Substitutions in a minibinder against a bacterial putative 3-methyladenine DNA glycosylase

Target, the putative 3-methyladenine DNA glycosylase: MAAIRRTDLARSASVVAPWLLNKLLVSTVDGRTVAGRIAEVEAYEQDDPASHTFGGRTARNEVMFGRAGHLYVYLSYGIHFCANVVTGPEGSGEAVLIRSVAIESGLDDAAARRGDRPRRELSNGPGKLCQAFGVGLPHDGADLLAGGPVRLLDDGVAPPPHPLVGPRIGISKGVDTPWRFRVPAEGPTT

Starting binder, 63 residues: MSRVHEILREGVKDALASFDKSPEEYKPEDKEEQLFHIDQLEDRYKGDPVLQKLLAELREKIQ

Predicted structure:
């Protein structure tokens, strides 16, 4: 297991996002271990009208301007949490939204948190994965590289060389910017 | 702890305001999932009567 370096994450969100595909998200929240591979992400940069930071620094988005590798968690209008990996140099309001994770470990705990929904529905959306991993507002600002209850790890599985790339979901500005990246979902054997 | 509760209350107030401004534009991707998340917030934050009232108001509007 190689350590992810803060300098890996201190690059622009649009560069970090596809690089995060297949990295491991690991949670030990409430003493329950859930781990999975990041399968879908979106990039948000400060000069992007779709970003929370386009209008500048606020109390709500302050974490996005901090050191790369911290988690930014907010409550969306749809009343679900969204978890973002802060990227870019400190002082730059950039982050990668995690939209989907393929859970590999802790399926029973994830299912219990998800009301025993089918495996395919445990973490195939930003709110769903936060519920499955037990991530919420208490984890806003957590350092993903400091060995806390929510971690980002690299076990050597490379990002896909040809991710699916397209426009972001659920935004009303910057709608054509192709900053949603997905691991190709192929193979009914998986 | 009061900061988490304040942010939650503000977030639900924002959702209520968004619904009131344009109910047609307030469209959760999955209504069943939204109601489930409201259930979990109500359960987790039973000790916050202000948040409980806000969540109940939102539930009533989206049902």
């Amino acid at each position: 297991m190689a350590a992810i370096r803060r300098t890996d994450l201190a690059r622009s969100a649009s560069v970090v996002a596809p690089w995060l595909l297949n990295k491991l998200l690991v949670s030990t929240v409430d003493g329950r271990t859930v781990a999975g591979r990041i399968a879908e992400v979106e990039a948000y940069e400060q000069d992007d009208p779709a970003s929370h930071t386009f209008g500048g620094r606020t109390a709500r988005n302050e974490v996005m301007f901090g050191r790369a590798g911290h988690l930014y968690v907010y409550l969306s209008y749809g009343i679900h949490f969204c978890a973002n990996v802060v990227t870019g140099p400190e002082g730059s309001g950039e982050a990668v939204l995690i939209r989907s994770v393929a859970i590999e470990s802790g399926l029973d705990d994830a299912a219990a948190r998800r009301g025993d929904r089918p495996r395919r529905e445990l973490s195939n959306g930003p709110g769903k994965l936060c519920q499955a991993f037990g991530v919420g507002l208490p984890h806003d600002g957590a350092d993903l590289l400091a060995g806390g209850p929510v971690r980002l790890l690299d076990d050597g599985v490379a990002p896909p060389p040809h991710p699916l790339v397209g426009p972001r979901i659920g935004i009303s500005k910057g709608v054509d910017t192709p900053w949603r990246f997905r691991v190709p979902a192929e193979g009914p054997t998986t | 702890m009061s900061r988490v509760h304040e942010i939650l209350r503000e977030g639900v107030k924002d959702a209520l305001a968004s619904f009131d401004k344009s109910p047609e534009e307030y469209k959760p991707e999955d209504k069943e999932e939204q109601l489930f998340h409201i259930d979990q917030l109500e359960d987790r934050y039973k000790g916050d009567p202000v948040l409980q009232k806000l969540l109940a108001e939102l539930r009533e509007k989206i049902q």

Every structure here is computed, and every statement about binding is inferred from those structures rather than measured.

The E33->D variant of the binder is predicted to lose a great deal of affinity. E33, in the binder's second helix, forms salt bridges with target R114 and R117 and lies against R117 and K128. Aspartate keeps the charge and the salt bridges, but it is one methylene shorter and the packing disappears. Binder F36 also loses touch with R117, while binder E32 gains a salt bridge to that arginine. The inference is that negative charge alone is not enough here, and that the reach of glutamate matters too. The starting sequence remains the working design.

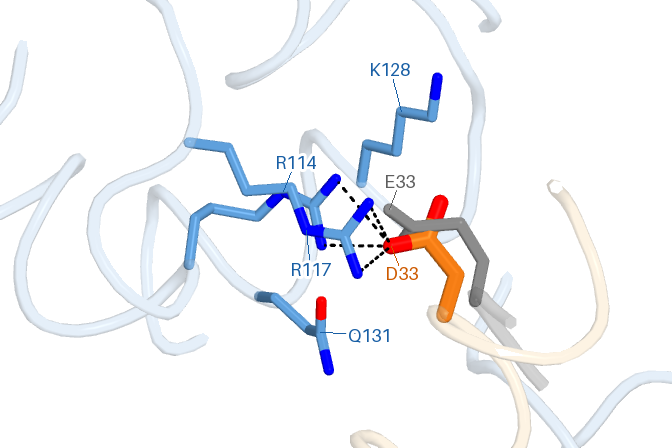
E33->D beside target R114, R117, K128 and Q131, with the old side chain in gray, the new one in orange and the target's residues in blue. In every panel, a dashed line is a polar contact in that particular model; only those that persist from model to model count as bonds in the text.

Against the target, the L8->V variant is predicted to perform far worse than the working design. L8, in the binder's first helix, rests on target F81 and L137, a hydrophobic surface well suited to leucine. With valine the binder has no reliably modelled placement, so there are no new contacts to compare. Valine is shorter and less favorable in a helix, and either property could contribute. L8 stays.

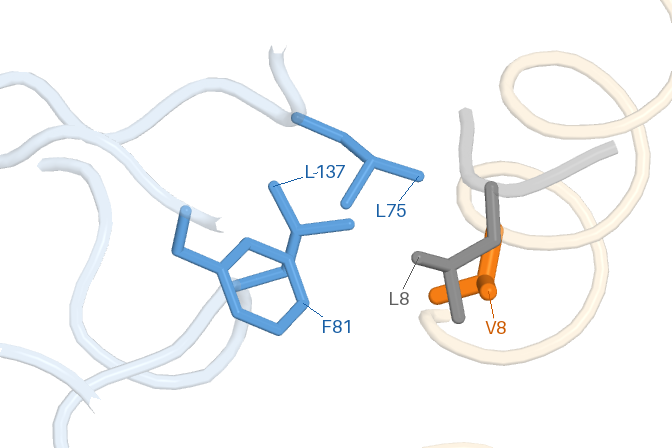
L8->V with target L75, F81 and L137.

If L8->I, E10->W and Q34->F are introduced together, binding is expected to weaken sharply. L8->I reshapes the side chain that meets target F81 and L137. E10->W puts a large aromatic group at a first-helix position with no consistent target contact. Q34->F, in the second helix, removes the amide that hydrogen bonds to the backbone of target G78. The resulting complex is too uncertain to read, and the loss cannot be assigned to any one substitution. None is kept.

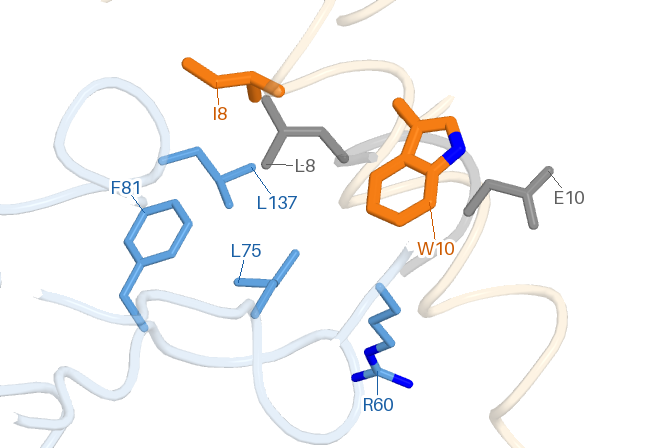
L8->I and E10->W with target R60, L75, F81 and L137.

Under S22->H, predicted binding is better. Position 22 lies in the loop between the binder's first two helices, and neither serine nor histidine holds a steady contact with the target in this comparison. The differences appear elsewhere, as binder Y26 and I62 both come to rest against target I79. Histidine may shift the loop so that hydrophobic side chains sit better around I79, though its own contacts do not explain the gain. S22->H enters the working design.

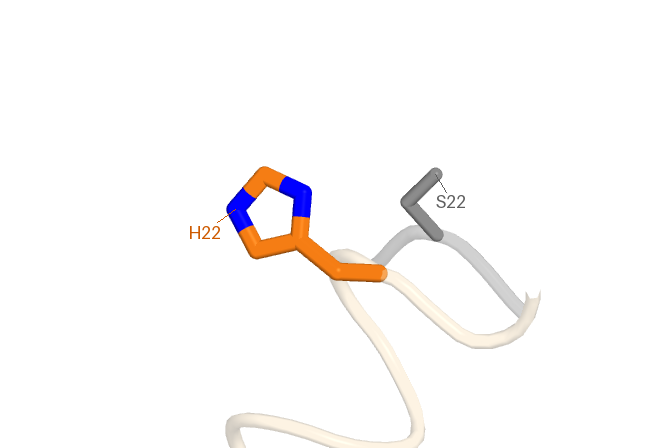
S22->H, with no target residue near enough to be drawn.

The variant combining V12->A, A15->Q and E33->D loses much of its predicted affinity. V12 and A15 are in the binder's first helix, where V12 only grazes target L75 and A15 lightly meets Y77 and I79. The substitutions shrink the former, enlarge the latter and again shorten the acid that pairs with target R114 and R117. No dependable binding arrangement emerges. E33->D was already costly alone and may account for much of this, so little can be concluded about positions 12 and 15. All three are set aside.

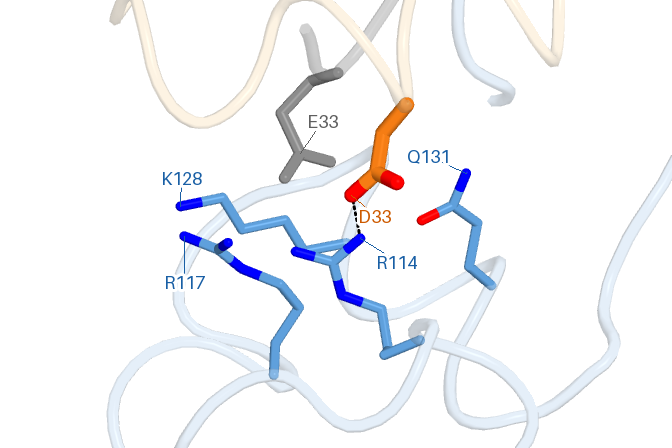
E33->D with target R114, R117, K128 and Q131.

The F36->D design performs far worse than the working design in the prediction. F36, in the binder's second helix, lies across target R114, G115, R117 and Q131. A flat aromatic ring can cover both a glycine backbone and the long stems of arginines. Aspartate might seem a natural partner for those arginines, yet it leaves the binder without a well-defined position on the target. This part of the basic patch appears to need the ring's surface more than another charge. F36 is retained.

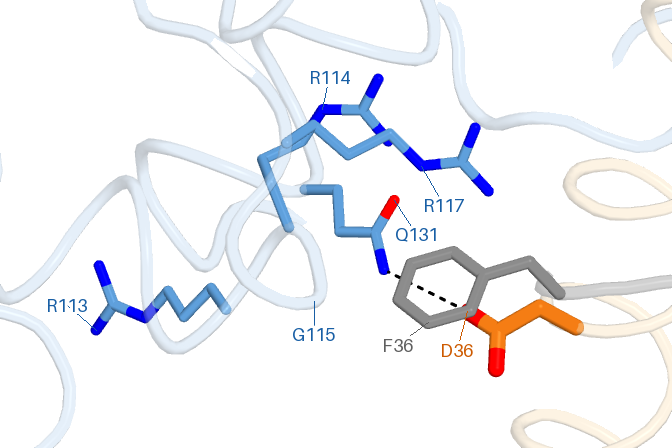
F36->D with target R113, R114, G115, R117 and Q131.

With E33->N introduced, binding is expected to become much weaker. Asparagine is about the size of aspartate but neutral, so it lacks both the reach that lets E33 lie against target R117 and K128 and the charge needed for salt bridges with R114 and R117. Aspartate alone still gave a readable interface, whereas asparagine gives no trustworthy one. This suggests that charge matters as well as length, and E33 stays.

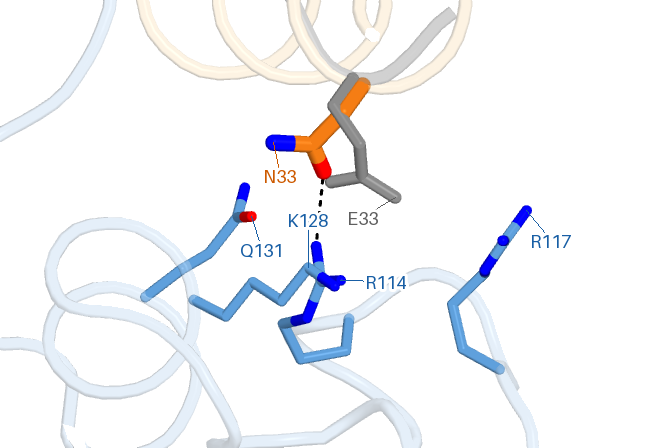
E33->N with target R114, R117, K128 and Q131.

Under Q40->H, the computed binding is better. Q40, in the binder's second helix, hydrogen bonds to the backbone of target R113 and to Q131. Histidine gives up these bonds and packs against Q131 instead. Further away, binder A15, H22 and E25 settle against target Y77 as S18 leaves it, and binder H37 loses its hydrogen bond to the I79 backbone and its contact with F81. The glutamine's hydrogen bonds are evidently dispensable in the model, and the gain may come from the wider rearrangement around Y77. The working design now carries S22->H and Q40->H.

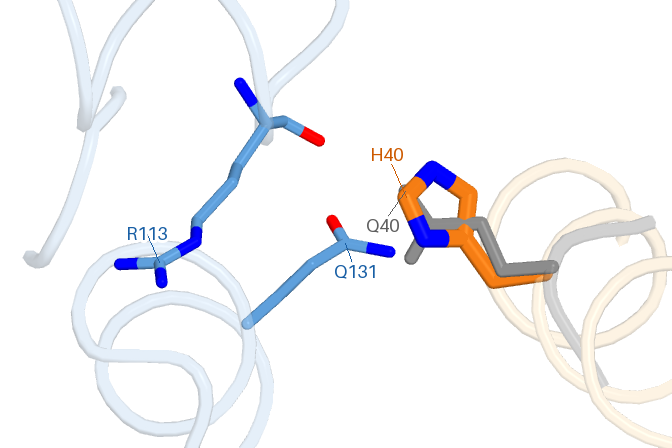
Q40->H with target R113 and Q131.

The H40->I variant is predicted to lose affinity by a large margin. Where the histidine ring lies against target Q131, isoleucine makes only glancing contact. Binder H37 gains a hydrogen bond to Q131, which does not make up the difference. Isoleucine may fit poorly beside this polar residue, but such modest contact changes do not explain the size of the drop. H40 remains in the working design.

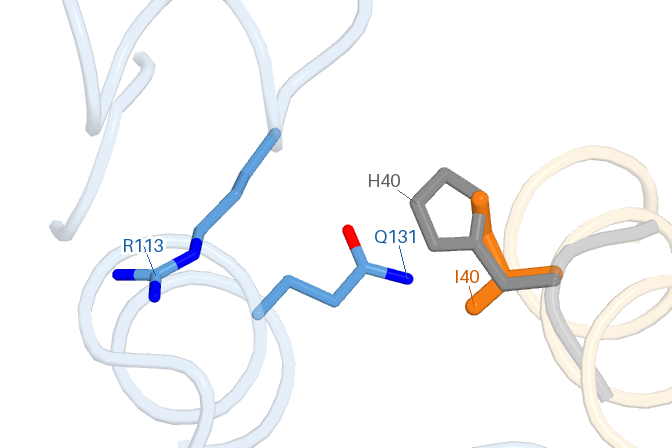
H40->I with target R113 and Q131.

Against the target, the F36->Y variant is modelled as performing far worse than the working design. Tyrosine still packs against target R114, R117 and Q131, and it adds hydrogen bonds to the backbone of R113 and G115. However, the packing on G115 is gone, and binder H22 loses contact with target Y77. One reading is that making room for the hydroxyl displaces the ring and shifts the binder. Taken with the aspartate result, this points to a preference for a plain nonpolar ring, even when extra hydrogen bonds are available. F36 stays.

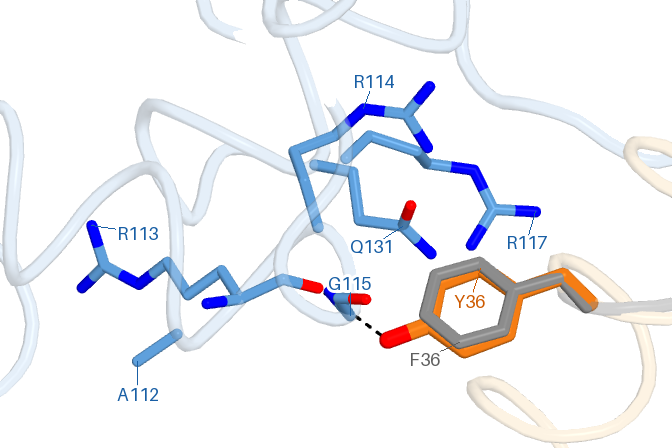
F36->Y with target A112, R113, R114, G115, R117 and Q131.

If G11->Q is introduced, binding is expected to improve. G11, in the binder's first helix, has no side chain and only brushes target L75 and G78. Glutamine reaches across to pack against L75 and hydrogen bond to its backbone, and binder L41 now meets L75 as well. The gain plausibly comes from filling unused space with a side chain that offers both a nonpolar stem and a polar tip. Replacing glycine may also steady the helix. G11->Q joins the two histidines in the working design.

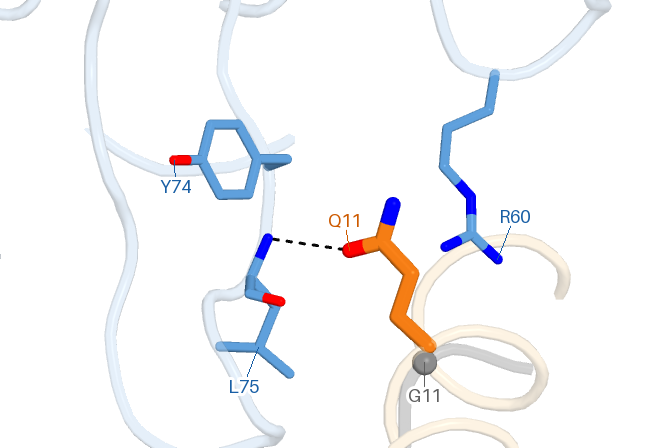
G11->Q with target R60, Y74 and L75.

Under E33->Y, predicted binding is far worse. In the working design, E33 still forms salt bridges with target R114 and R117 and lies against K128. Tyrosine has length, and aromatic rings can stack on arginine, but it is bulky and uncharged, and the prediction finds no convincing way to seat the binder. All the replacements at this position are consistent with a need for glutamate's combination of reach and negative charge. E33 is kept.

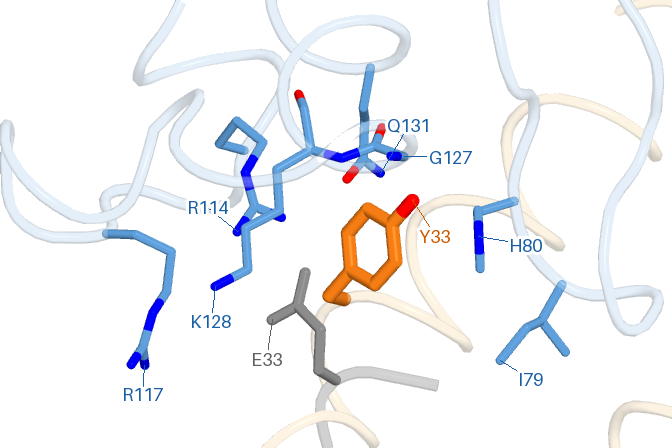
E33->Y with target I79, H80, R114, R117, G127, K128 and Q131.

The V4->A variant loses affinity in the prediction. V4, near the start of the binder's first helix, packs against target L137 and P138. Alanine no longer reaches P138 and only skims L137. The likely cost is the hydrophobic surface that valine buries, although the penalty is smaller than that for shortening nearby L8. V4 is retained.

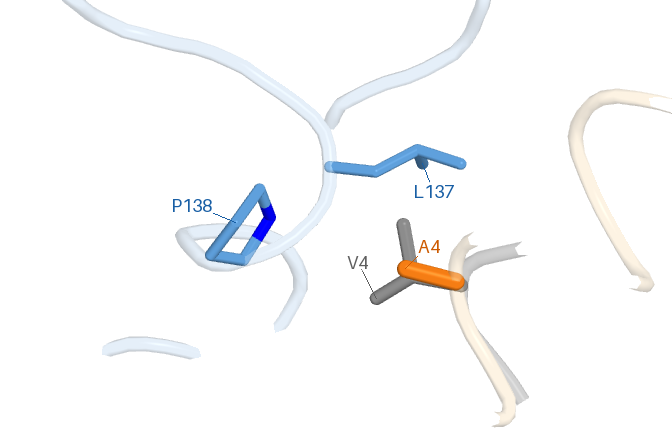
V4->A with target L137 and P138.

The H37->A design is computed to perform worse than the working design. H37, in the binder's second helix, touches target I79, H80, G127 and Q131, bridging the strand that carries I79 and the helix that carries Q131. Alanine keeps only the contact with I79. Losing the ring probably leaves a gap between these parts of the target, in a mixed polar and nonpolar setting that suits histidine. H37 stays.

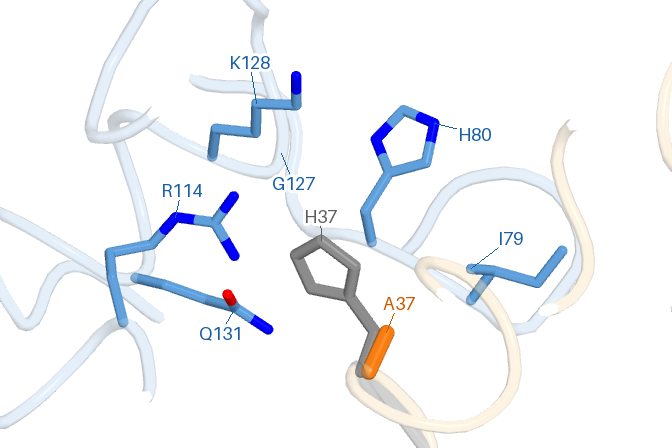
H37->A with target I79, H80, R114, G127, K128 and Q131.

If H5->N, I7->S and H40->V are introduced together, binding is predicted to improve. Position 5, in the binder's first helix, has no steady target contact with either side chain. In the same helix, I7 packs against target L137, which serine hardly reaches. H40 by now only grazes target Q131, and valine does the same. These contacts do not explain the gain, and no single substitution can take the credit. Valine's presence here does caution against reading the H40->I result as a ban on branched or nonpolar side chains at position 40. All three substitutions are carried forward.

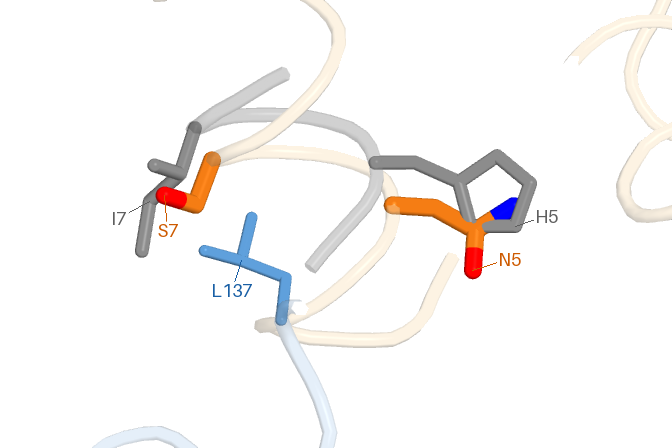
I7->S and H5->N with target L137.

That design is the best overall, with a confidently modelled interface and far better predicted binding than the start. It differs from the starting binder by H5->N, I7->S, G11->Q, S22->H and Q40->V, the last by way of histidine.

Final binder: MSRVNESLREQVKDALASFDKHPEEYKPEDKEEQLFHIDVLEDRYKGDPVLQKLLAELREKIQ

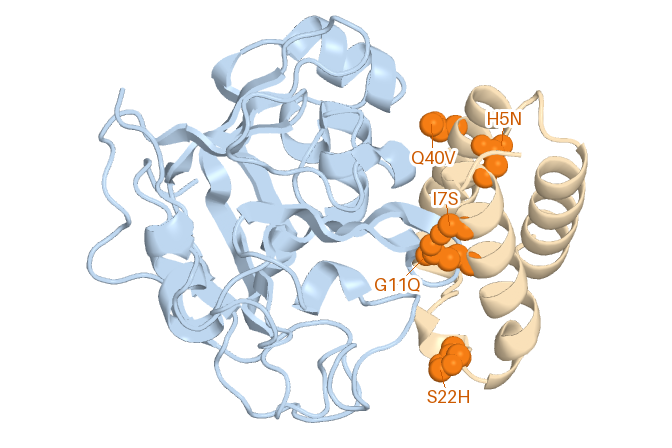
The whole final complex, with the target in pale blue, the binder in pale orange and the side chains that differ from the start as orange spheres.

For this target, the predictions favor a binder that meets the basic patch around R114 and R117 with a long acid and a nonpolar ring, glutamate at binder position 33 and phenylalanine at 36. They also favor hydrophobic cover for target L75, F81, L137 and P138, supplied by binder V4, L8 and L41. Histidine is preferred to alanine at 37, where it spans target I79, H80, G127 and Q131, and glutamine is preferred to glycine at 11, where it reaches the L75 backbone.

Histidine is also favored over serine at binder position 22. In the final model it joins A15, E25 and Y26 around target Y77, while binder Y26, Q34, I38 and L58 gather on target I79. Binder D14 and R44 form salt bridges with target R60 and D30, respectively, though neither was tested by substitution. Position 40 follows no simple rule, and the changes at 5 and 7 are supported only in combination with V40.

The predictions argue against shortening or neutralizing E33, replacing F36 with aspartate or tyrosine, trimming V4, L8 or H37, and placing isoleucine at 40. They do not reward added hydrogen bonds that come at the expense of the existing fit.